User: The target is the bacterial copper chaperone CopZ.

Target sequence: MERVELAVKGMHCENCVASVTQALKAINGVKLARVSLENEQADVTYDPSKTSLQALKDAVEAAGYQVAS

Starting antibody Fv: VH: QVQLQQSGPGLVKPSQTLSLTCGISGDSISGSFHAWNWLRQSPSRGLEWLGRTLYYYKWYNDYAVSMKSRITINPDTSRNQFSLQLNSVTPEDTAVYYCARDLDDDDLPPNTGMDVWGRGTLVTVSS VL: QSVLTQPPSASGTPGQRVTISCSGSSSNFANSEINWYQQVPGKPPKLLIYYNNKRLSGVSDRFSGSKSGTSASLAISGLQSEDEADYYCEAVDYSNYADVFGGGTKLTVL

Backbone model:
Amino acid sequence: MERVELAVKGMHCENCVASVTQALKAINGVKLARVSLENEQADVTYDPSKTSLQALKDAVEAAGYQVAS
Amino acid sequence: QVQLQQSGPGLVKPSQTLSLTCGISGDSISGSFHAWNWLRQSPSRGLEWLGRTLYYYKWYNDYAVSMKSRITINPDTSRNQFSLQLNSVTPEDTAVYYCARDLDDDDLPPNTGMDVWGRGTLVTVSS
Amino acid sequence: QSVLTQPPSASGTPGQRVTISCSGSSSNFANSEINWYQQVPGKPPKLLIYYNNKRLSGVSDRFSGSKSGTSASLAISGLQSEDEADYYCEAVDYSNYADVFGGGTKLTVL
């Protein structure tokens, strides 16, 4: 298990938080996804043998939000 | 076998703080990917979730929106327990209070349902 | 704020199939996973179904759950007298990570 904090831009409301959360939770290997509107971040715990940091970033971007490097 | 044992006073006066403790046996509050919840139940308001604490490489606390201004849940790893403090109580806070553990399904994210419950503690708020 | 609506009561006769509905009015329900609990008077709730349709180990296969859109259902087949209890649905609102319970359904076995 690994933990990462992703900087997520473009979230403006509680529905944005729910959408990013669901996109991350849908990834096989994600065990925890905690998205904060106030902190503009997603805190993710995942299994690196099942998924990757890039897959997490891709899912957030596919949901319509930006991940800052 | 995991068991939850609740303790705390059954009578609290209005404007005081309600304090309860849930002891955990057969599991570790920080050694597993379970979430640890407080709930309450009354005839007029039904079953209400109050909040939770969980450890996933850091501590997270979640609180019901209606309770955020008055509630604190604290894990205590050295005693393997977690507490509820509810400030400024009124008679509307009279209820049976439960602690409960969310199950951990290896194939699923957390918050998947509460499979272990304490026996409940009736707390009456009255002058 | 999310609200889960259940019928206040349901009834059936032994051997019948009964369904109990749970509905939400927001997009948060569509993103939520639904759990179902049984509560016999004087006891804490007992988890039956989690993650919409997964049966907890030890729970009879007469109990099943489903979810579609803004509605979820608990089905009880082959109704038995010991099924008389209160039933609650639960959802997590992932916009704020708060759990919400339905108002409960009192099931009577006639």

Reply: All structures and binding effects here are computed, not measured.

User: Numbering each chain sequentially, what does heavy-chain tyrosine 60 to asparagine do?

Reply: Tyr60 lies against target Leu32, Arg34 and Asp43, hydrogen bonding to Asp43. The substitution is expected to hurt. Asn60 makes no lasting contact and neighboring residues lose some of theirs, suggesting that the ring supports this loop.

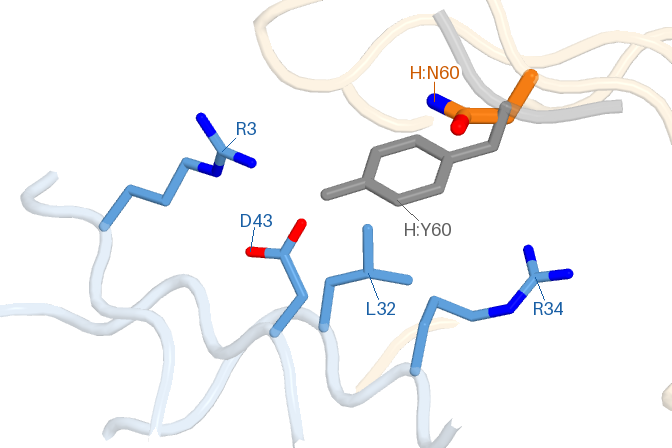
Heavy-chain tyrosine 60 to asparagine, old side chain gray and new orange, with target Arg3, Leu32, Arg34 and Asp43 in blue. These views use one predicted model apiece and draw its polar contacts as dashes; a bond that most other predictions lack is treated as absent in the text.

User: What about heavy-chain tyrosine 57 to asparagine with light-chain tyrosine 94 to methionine?

Reply: Tyr57 touches target Met1, Arg3 and Thr45, while Tyr94 meets target Thr21 and Lys25. The variant comes out far behind in the prediction. No reliable binding arrangement emerges, so contacts cannot explain the loss.

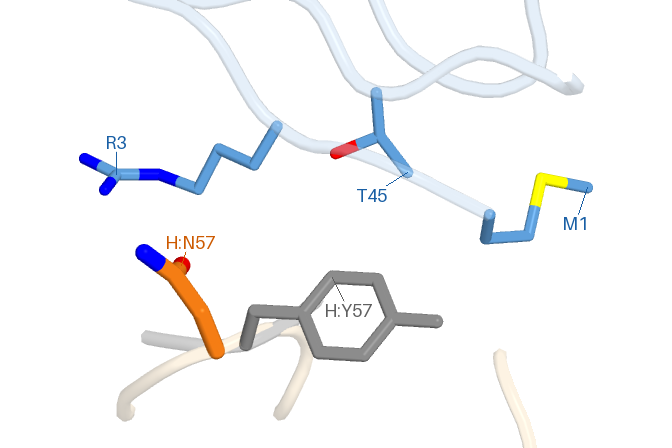
Heavy-chain tyrosine 57 to asparagine, overlaid on the template's pose near target Met1, Arg3 and Thr45.

User: And heavy-chain asparagine 111 to tyrosine?

Reply: Asn111, in CDR-H3, only grazes target Arg34. The predicted effect is positive, and this becomes the template. Tyr111 hydrogen bonds to Arg34, probably through its longer reach, and heavy-chain Arg52 no longer sits near that like charge.

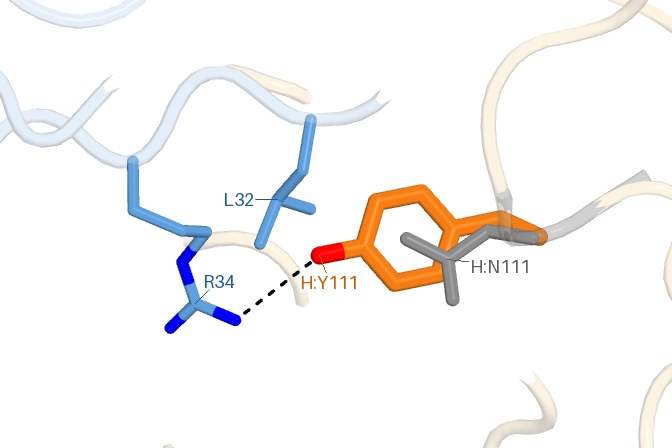
Heavy-chain asparagine 111 to tyrosine beside target Leu32 and Arg34.

User: Heavy-chain tyrosine 57 to glycine with heavy-chain tyrosine 111 to proline?

Reply: Tyr57 covers target Met1, Arg3 and Thr45, and Tyr111 bonds to target Arg34. The calculation disfavors the pair. Neither replacement keeps those contacts, and either loss could be responsible.

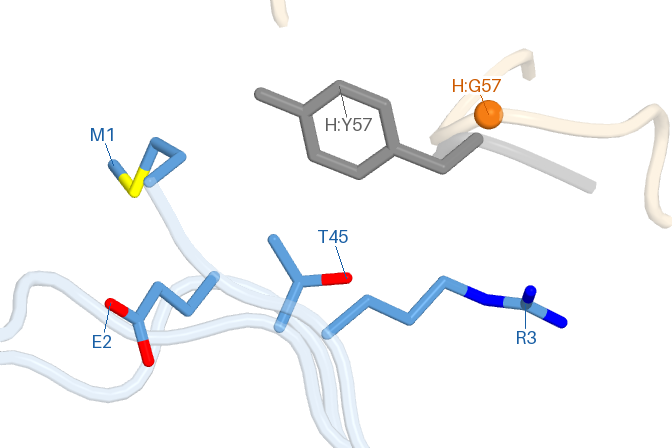
Heavy-chain tyrosine 57 to glycine near target Met1, Glu2, Arg3 and Thr45.

User: Heavy-chain phenylalanine 33 to glycine with heavy-chain leucine 54 to arginine?

Reply: Phe33 rests on target Met1 and Lys31, while Leu54 brushes target Leu32 and Arg34. This is expected to reduce affinity. Glycine gives up the packing, and arginine hardly engages, perhaps being unsuited to such a positive patch.

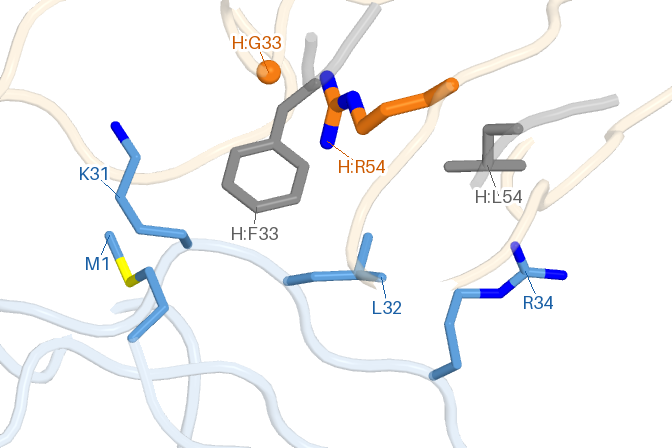
Heavy-chain phenylalanine 33 to glycine and leucine 54 to arginine, with target Met1, Lys31, Leu32 and Arg34.

User: How about heavy-chain phenylalanine 33 to tryptophan with light-chain tyrosine 97 to valine?

Reply: Phe33 meets target Met1 and Lys31. Tyr97, in CDR-L3, contacts target Val17, Thr21 and Arg34, hydrogen bonding to Thr21 and the Ala33 and Val35 backbone. The predicted effect is negative. Trp33 keeps only Met1, and Val97 loses the whole network, plausibly the greater cost.

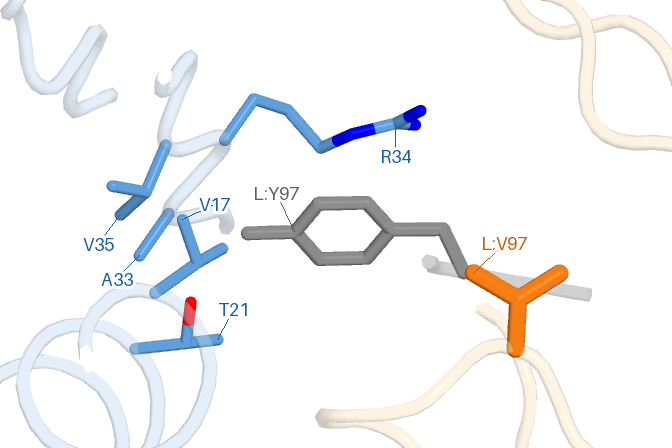
Light-chain tyrosine 97 to valine among target Val17, Thr21, Ala33, Arg34 and Val35.

User: Light-chain glutamate 33 to proline with light-chain serine 95 to threonine?

Reply: Glu33 forms a salt bridge with target Lys25, and Ser95 touches target Glu14. The calculation strongly disfavors this variant. Both contacts vanish, along with some nearby packing, suggesting a loosened hold on the target helix.

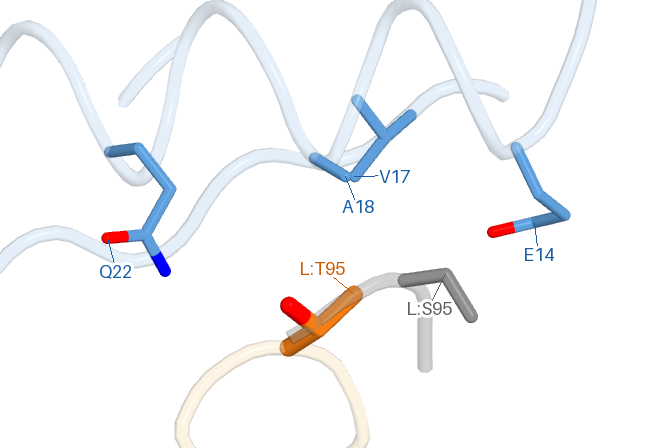
Light-chain serine 95 to threonine near target Glu14, Val17, Ala18 and Gln22.

User: Heavy-chain tyrosine 56 to lysine?

Reply: Tyr56, in CDR-H2, lies against target Lys31, Leu32 and Thr45. The substitution is expected to hurt. Lys56 keeps the latter two, but heavy-chain Lys58 loses its salt bridge to target Asp43. Extra positive charge probably fits poorly near target Arg3 and Lys31.

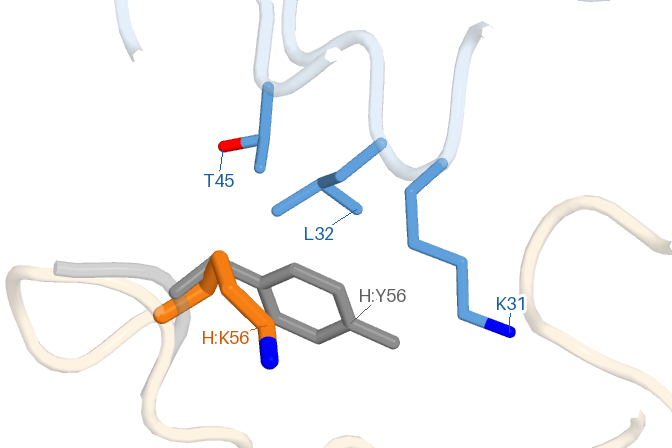
Heavy-chain tyrosine 56 to lysine beside target Lys31, Leu32 and Thr45.

User: Heavy-chain aspartate 106 to glycine?

Reply: Asp106 scarcely reaches target Lys31. Predicted binding is about unchanged, so the template stays. Gly106 bonds to Lys31 through its backbone, and the acidic side chain seems dispensable.

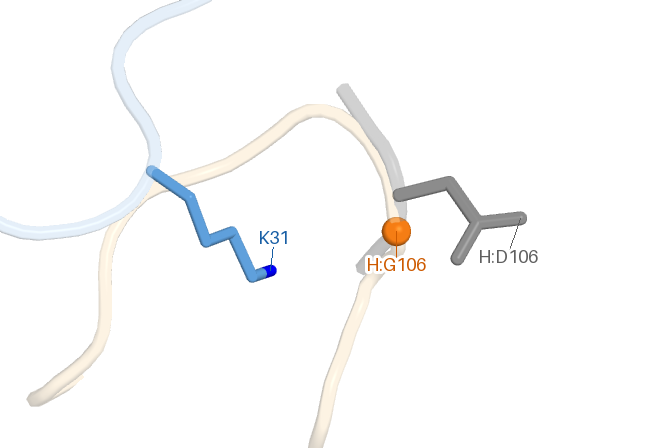
Heavy-chain aspartate 106 to glycine beside target Lys31.

User: What does light-chain tyrosine 94 to aspartate do?

Reply: Tyr94 lies along target Ala18, Thr21 and Lys25. The variant comes out level in the prediction and is not kept. Asp94 retains those contacts, with hydrogen bonds to target Thr21 and Gln22 and a salt bridge to Lys25, which may offset losing the ring.

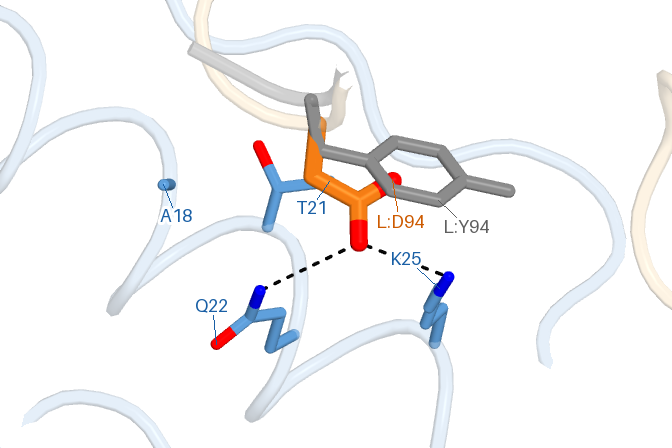
Light-chain tyrosine 94 to aspartate against target Ala18, Thr21, Gln22 and Lys25.

User: Heavy-chain tyrosine 56 to aspartate with heavy-chain threonine 112 to tyrosine?

Reply: Tyr56 touches target Lys31, Leu32 and Thr45, whereas Thr112 has no stable contact. The pair is expected to enhance affinity and becomes the template. Asp56 keeps Leu32, hydrogen bonds to Thr45, and engages target Arg3 through a salt bridge and a backbone hydrogen bond. Charge pairing would also fit the lysine result, although Tyr112, still off the target, may contribute indirectly.

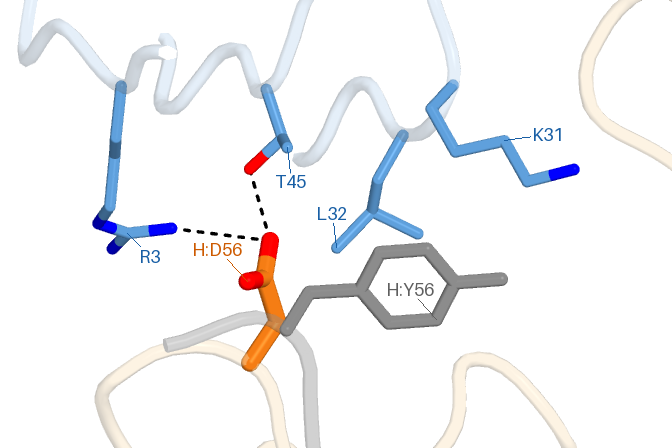
Heavy-chain tyrosine 56 to aspartate with target Arg3, Lys31, Leu32 and Thr45.

User: Heavy-chain tyrosine 55 to valine?

Reply: Tyr55 has no lasting target contact. The predicted effect is neutral, leaving the template in place. Val55 also stays clear, which may explain the tolerance, though its neighbors pick up target Glu5.

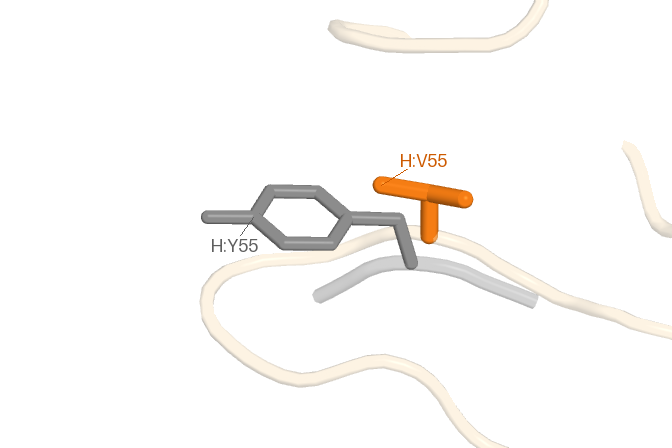
Heavy-chain tyrosine 55 to valine, with no target residue near enough to draw.

User: And light-chain serine 95 to leucine?

Reply: Ser95 sits against target Glu14. This is expected to hurt greatly. Leu95 meets target Gln22 instead, and the light chain loses its bonds from Asn28 to target Asn15 and from Glu33 to target Lys25. The added bulk probably displaces it along the helix.

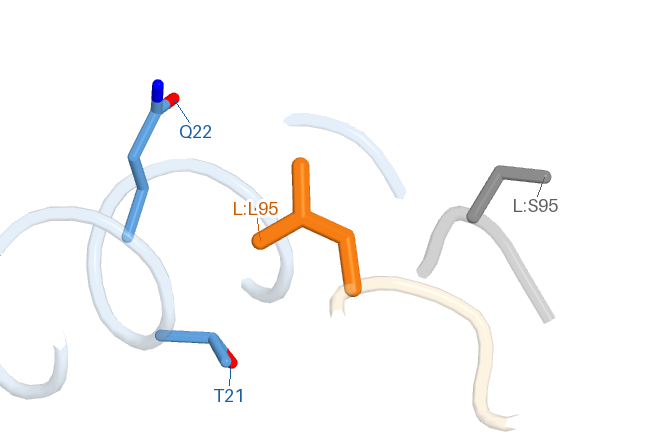
Light-chain serine 95 to leucine near target Thr21 and Gln22, with the old binder overlaid on the new pose.

User: Heavy-chain tyrosine 57 to arginine with light-chain tyrosine 97 to tryptophan?

Reply: Tyr57 now leans on target Arg3, while Tyr97 hydrogen bonds to target Thr21, Ala33 and Val35. The pair comes out behind in the prediction. Arg57 puts like charge beside Arg3, and Trp97 packs without those hydrogen bonds. Either could account for the result.

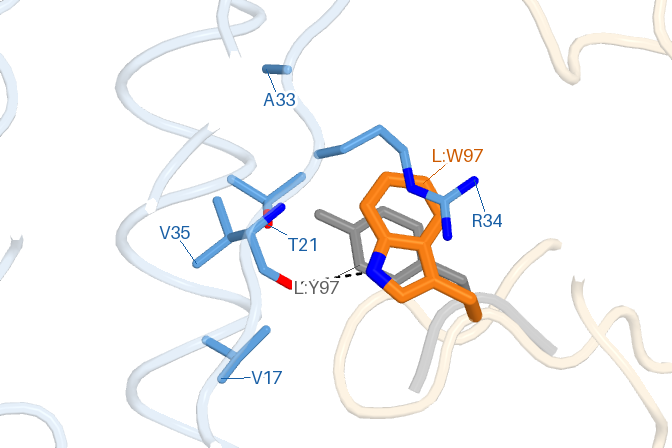
Light-chain tyrosine 97 to tryptophan among target Val17, Thr21, Ala33, Arg34 and Val35.

User: Heavy-chain proline 110 to valine with light-chain aspartate 99 to serine?

Reply: Pro110 rests on target Lys31 and Leu32, while Asp99 makes no stable contact. The calculation favors this variant, making it the template. Val110 keeps Leu32 and forms a backbone-to-backbone hydrogen bond with Lys31, possibly using the amide hydrogen that proline lacks. Ser99 stays off the target, and its share is unresolved.

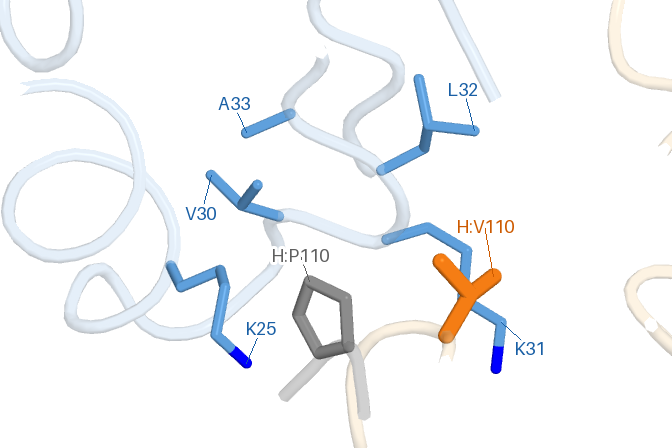
Heavy-chain proline 110 to valine near target Lys25, Val30, Lys31, Leu32 and Ala33.

User: Heavy-chain valine 110 to threonine with light-chain asparagine 31 to glycine?

Reply: Val110 holds target Lys31 and Leu32, and Asn31 skims target Gln22. The prediction shows little difference, so the template stands. Thr110 adds a hydrogen bond to the Lys31 backbone, perhaps offset by heavy-chain Pro109 losing contact there. Gly31 remains peripheral.

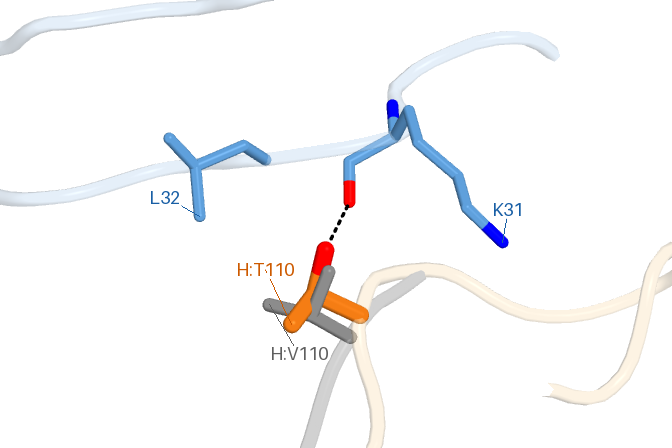
Heavy-chain valine 110 to threonine beside target Lys31 and Leu32.

User: Light-chain tyrosine 94 to arginine?

Reply: Tyr94 spans target Ala18, Thr21, Gln22 and Lys25, hydrogen bonding to the lysine. The substitution is expected to reduce affinity. Arg94 still reaches the first three but loses Lys25. Charge repulsion is plausible, since aspartate is tolerated here.

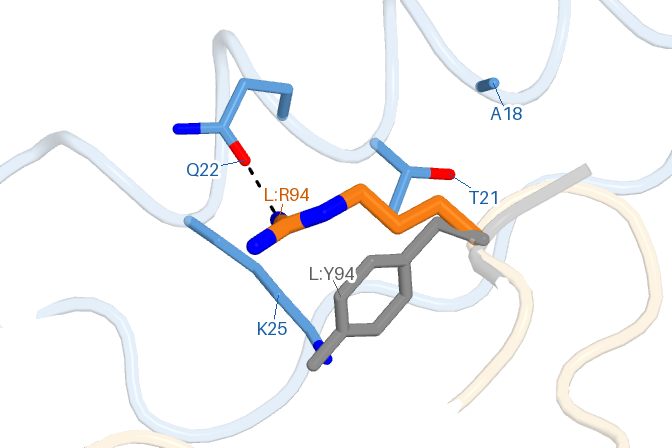
Light-chain tyrosine 94 to arginine against target Ala18, Thr21, Gln22 and Lys25.

User: Which design is best overall, and what does this target want?

Reply: The current template comes out far ahead of the start in the prediction, with a confidently modelled interface. It carries heavy-chain Asp56, Val110, Tyr111 and Tyr112, plus light-chain Ser99.

Final sequence: VH: QVQLQQSGPGLVKPSQTLSLTCGISGDSISGSFHAWNWLRQSPSRGLEWLGRTLYDYKWYNDYAVSMKSRITINPDTSRNQFSLQLNSVTPEDTAVYYCARDLDDDDLPVYYGMDVWGRGTLVTVSS VL: QSVLTQPPSASGTPGQRVTISCSGSSSNFANSEINWYQQVPGKPPKLLIYYNNKRLSGVSDRFSGSKSGTSASLAISGLQSEDEADYYCEAVDYSNYASVFGGGTKLTVL

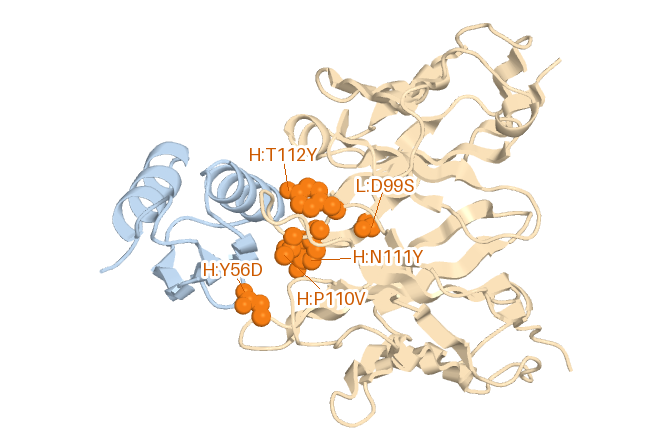
The final complex, with the target pale blue, the binder pale orange and substituted side chains as orange spheres.

On the heavy chain, the predictions favor acidic residues facing the target's basic strands: Asp56 with target Arg3, Asp62 with target Arg34 and Asp104 with target Lys31, though the latter two pairings are untested. They also favor aromatic packing from Tyr60, and valine or threonine at 110, bonded to the target backbone. Tyr111 is expected to help, although its hydrogen bond is not evident in the final interface.

On the light chain, the predictions favor a small serine at 95, tyrosine or aspartate at 94 to engage target Lys25, and Tyr97 linking helix and strand, though that position changes only in paired substitutions. They argue against bulk at light-chain 95, positive charge at heavy-chain 56 or light-chain 94, and giving up the tyrosines at heavy-chain 60 and light-chain 97.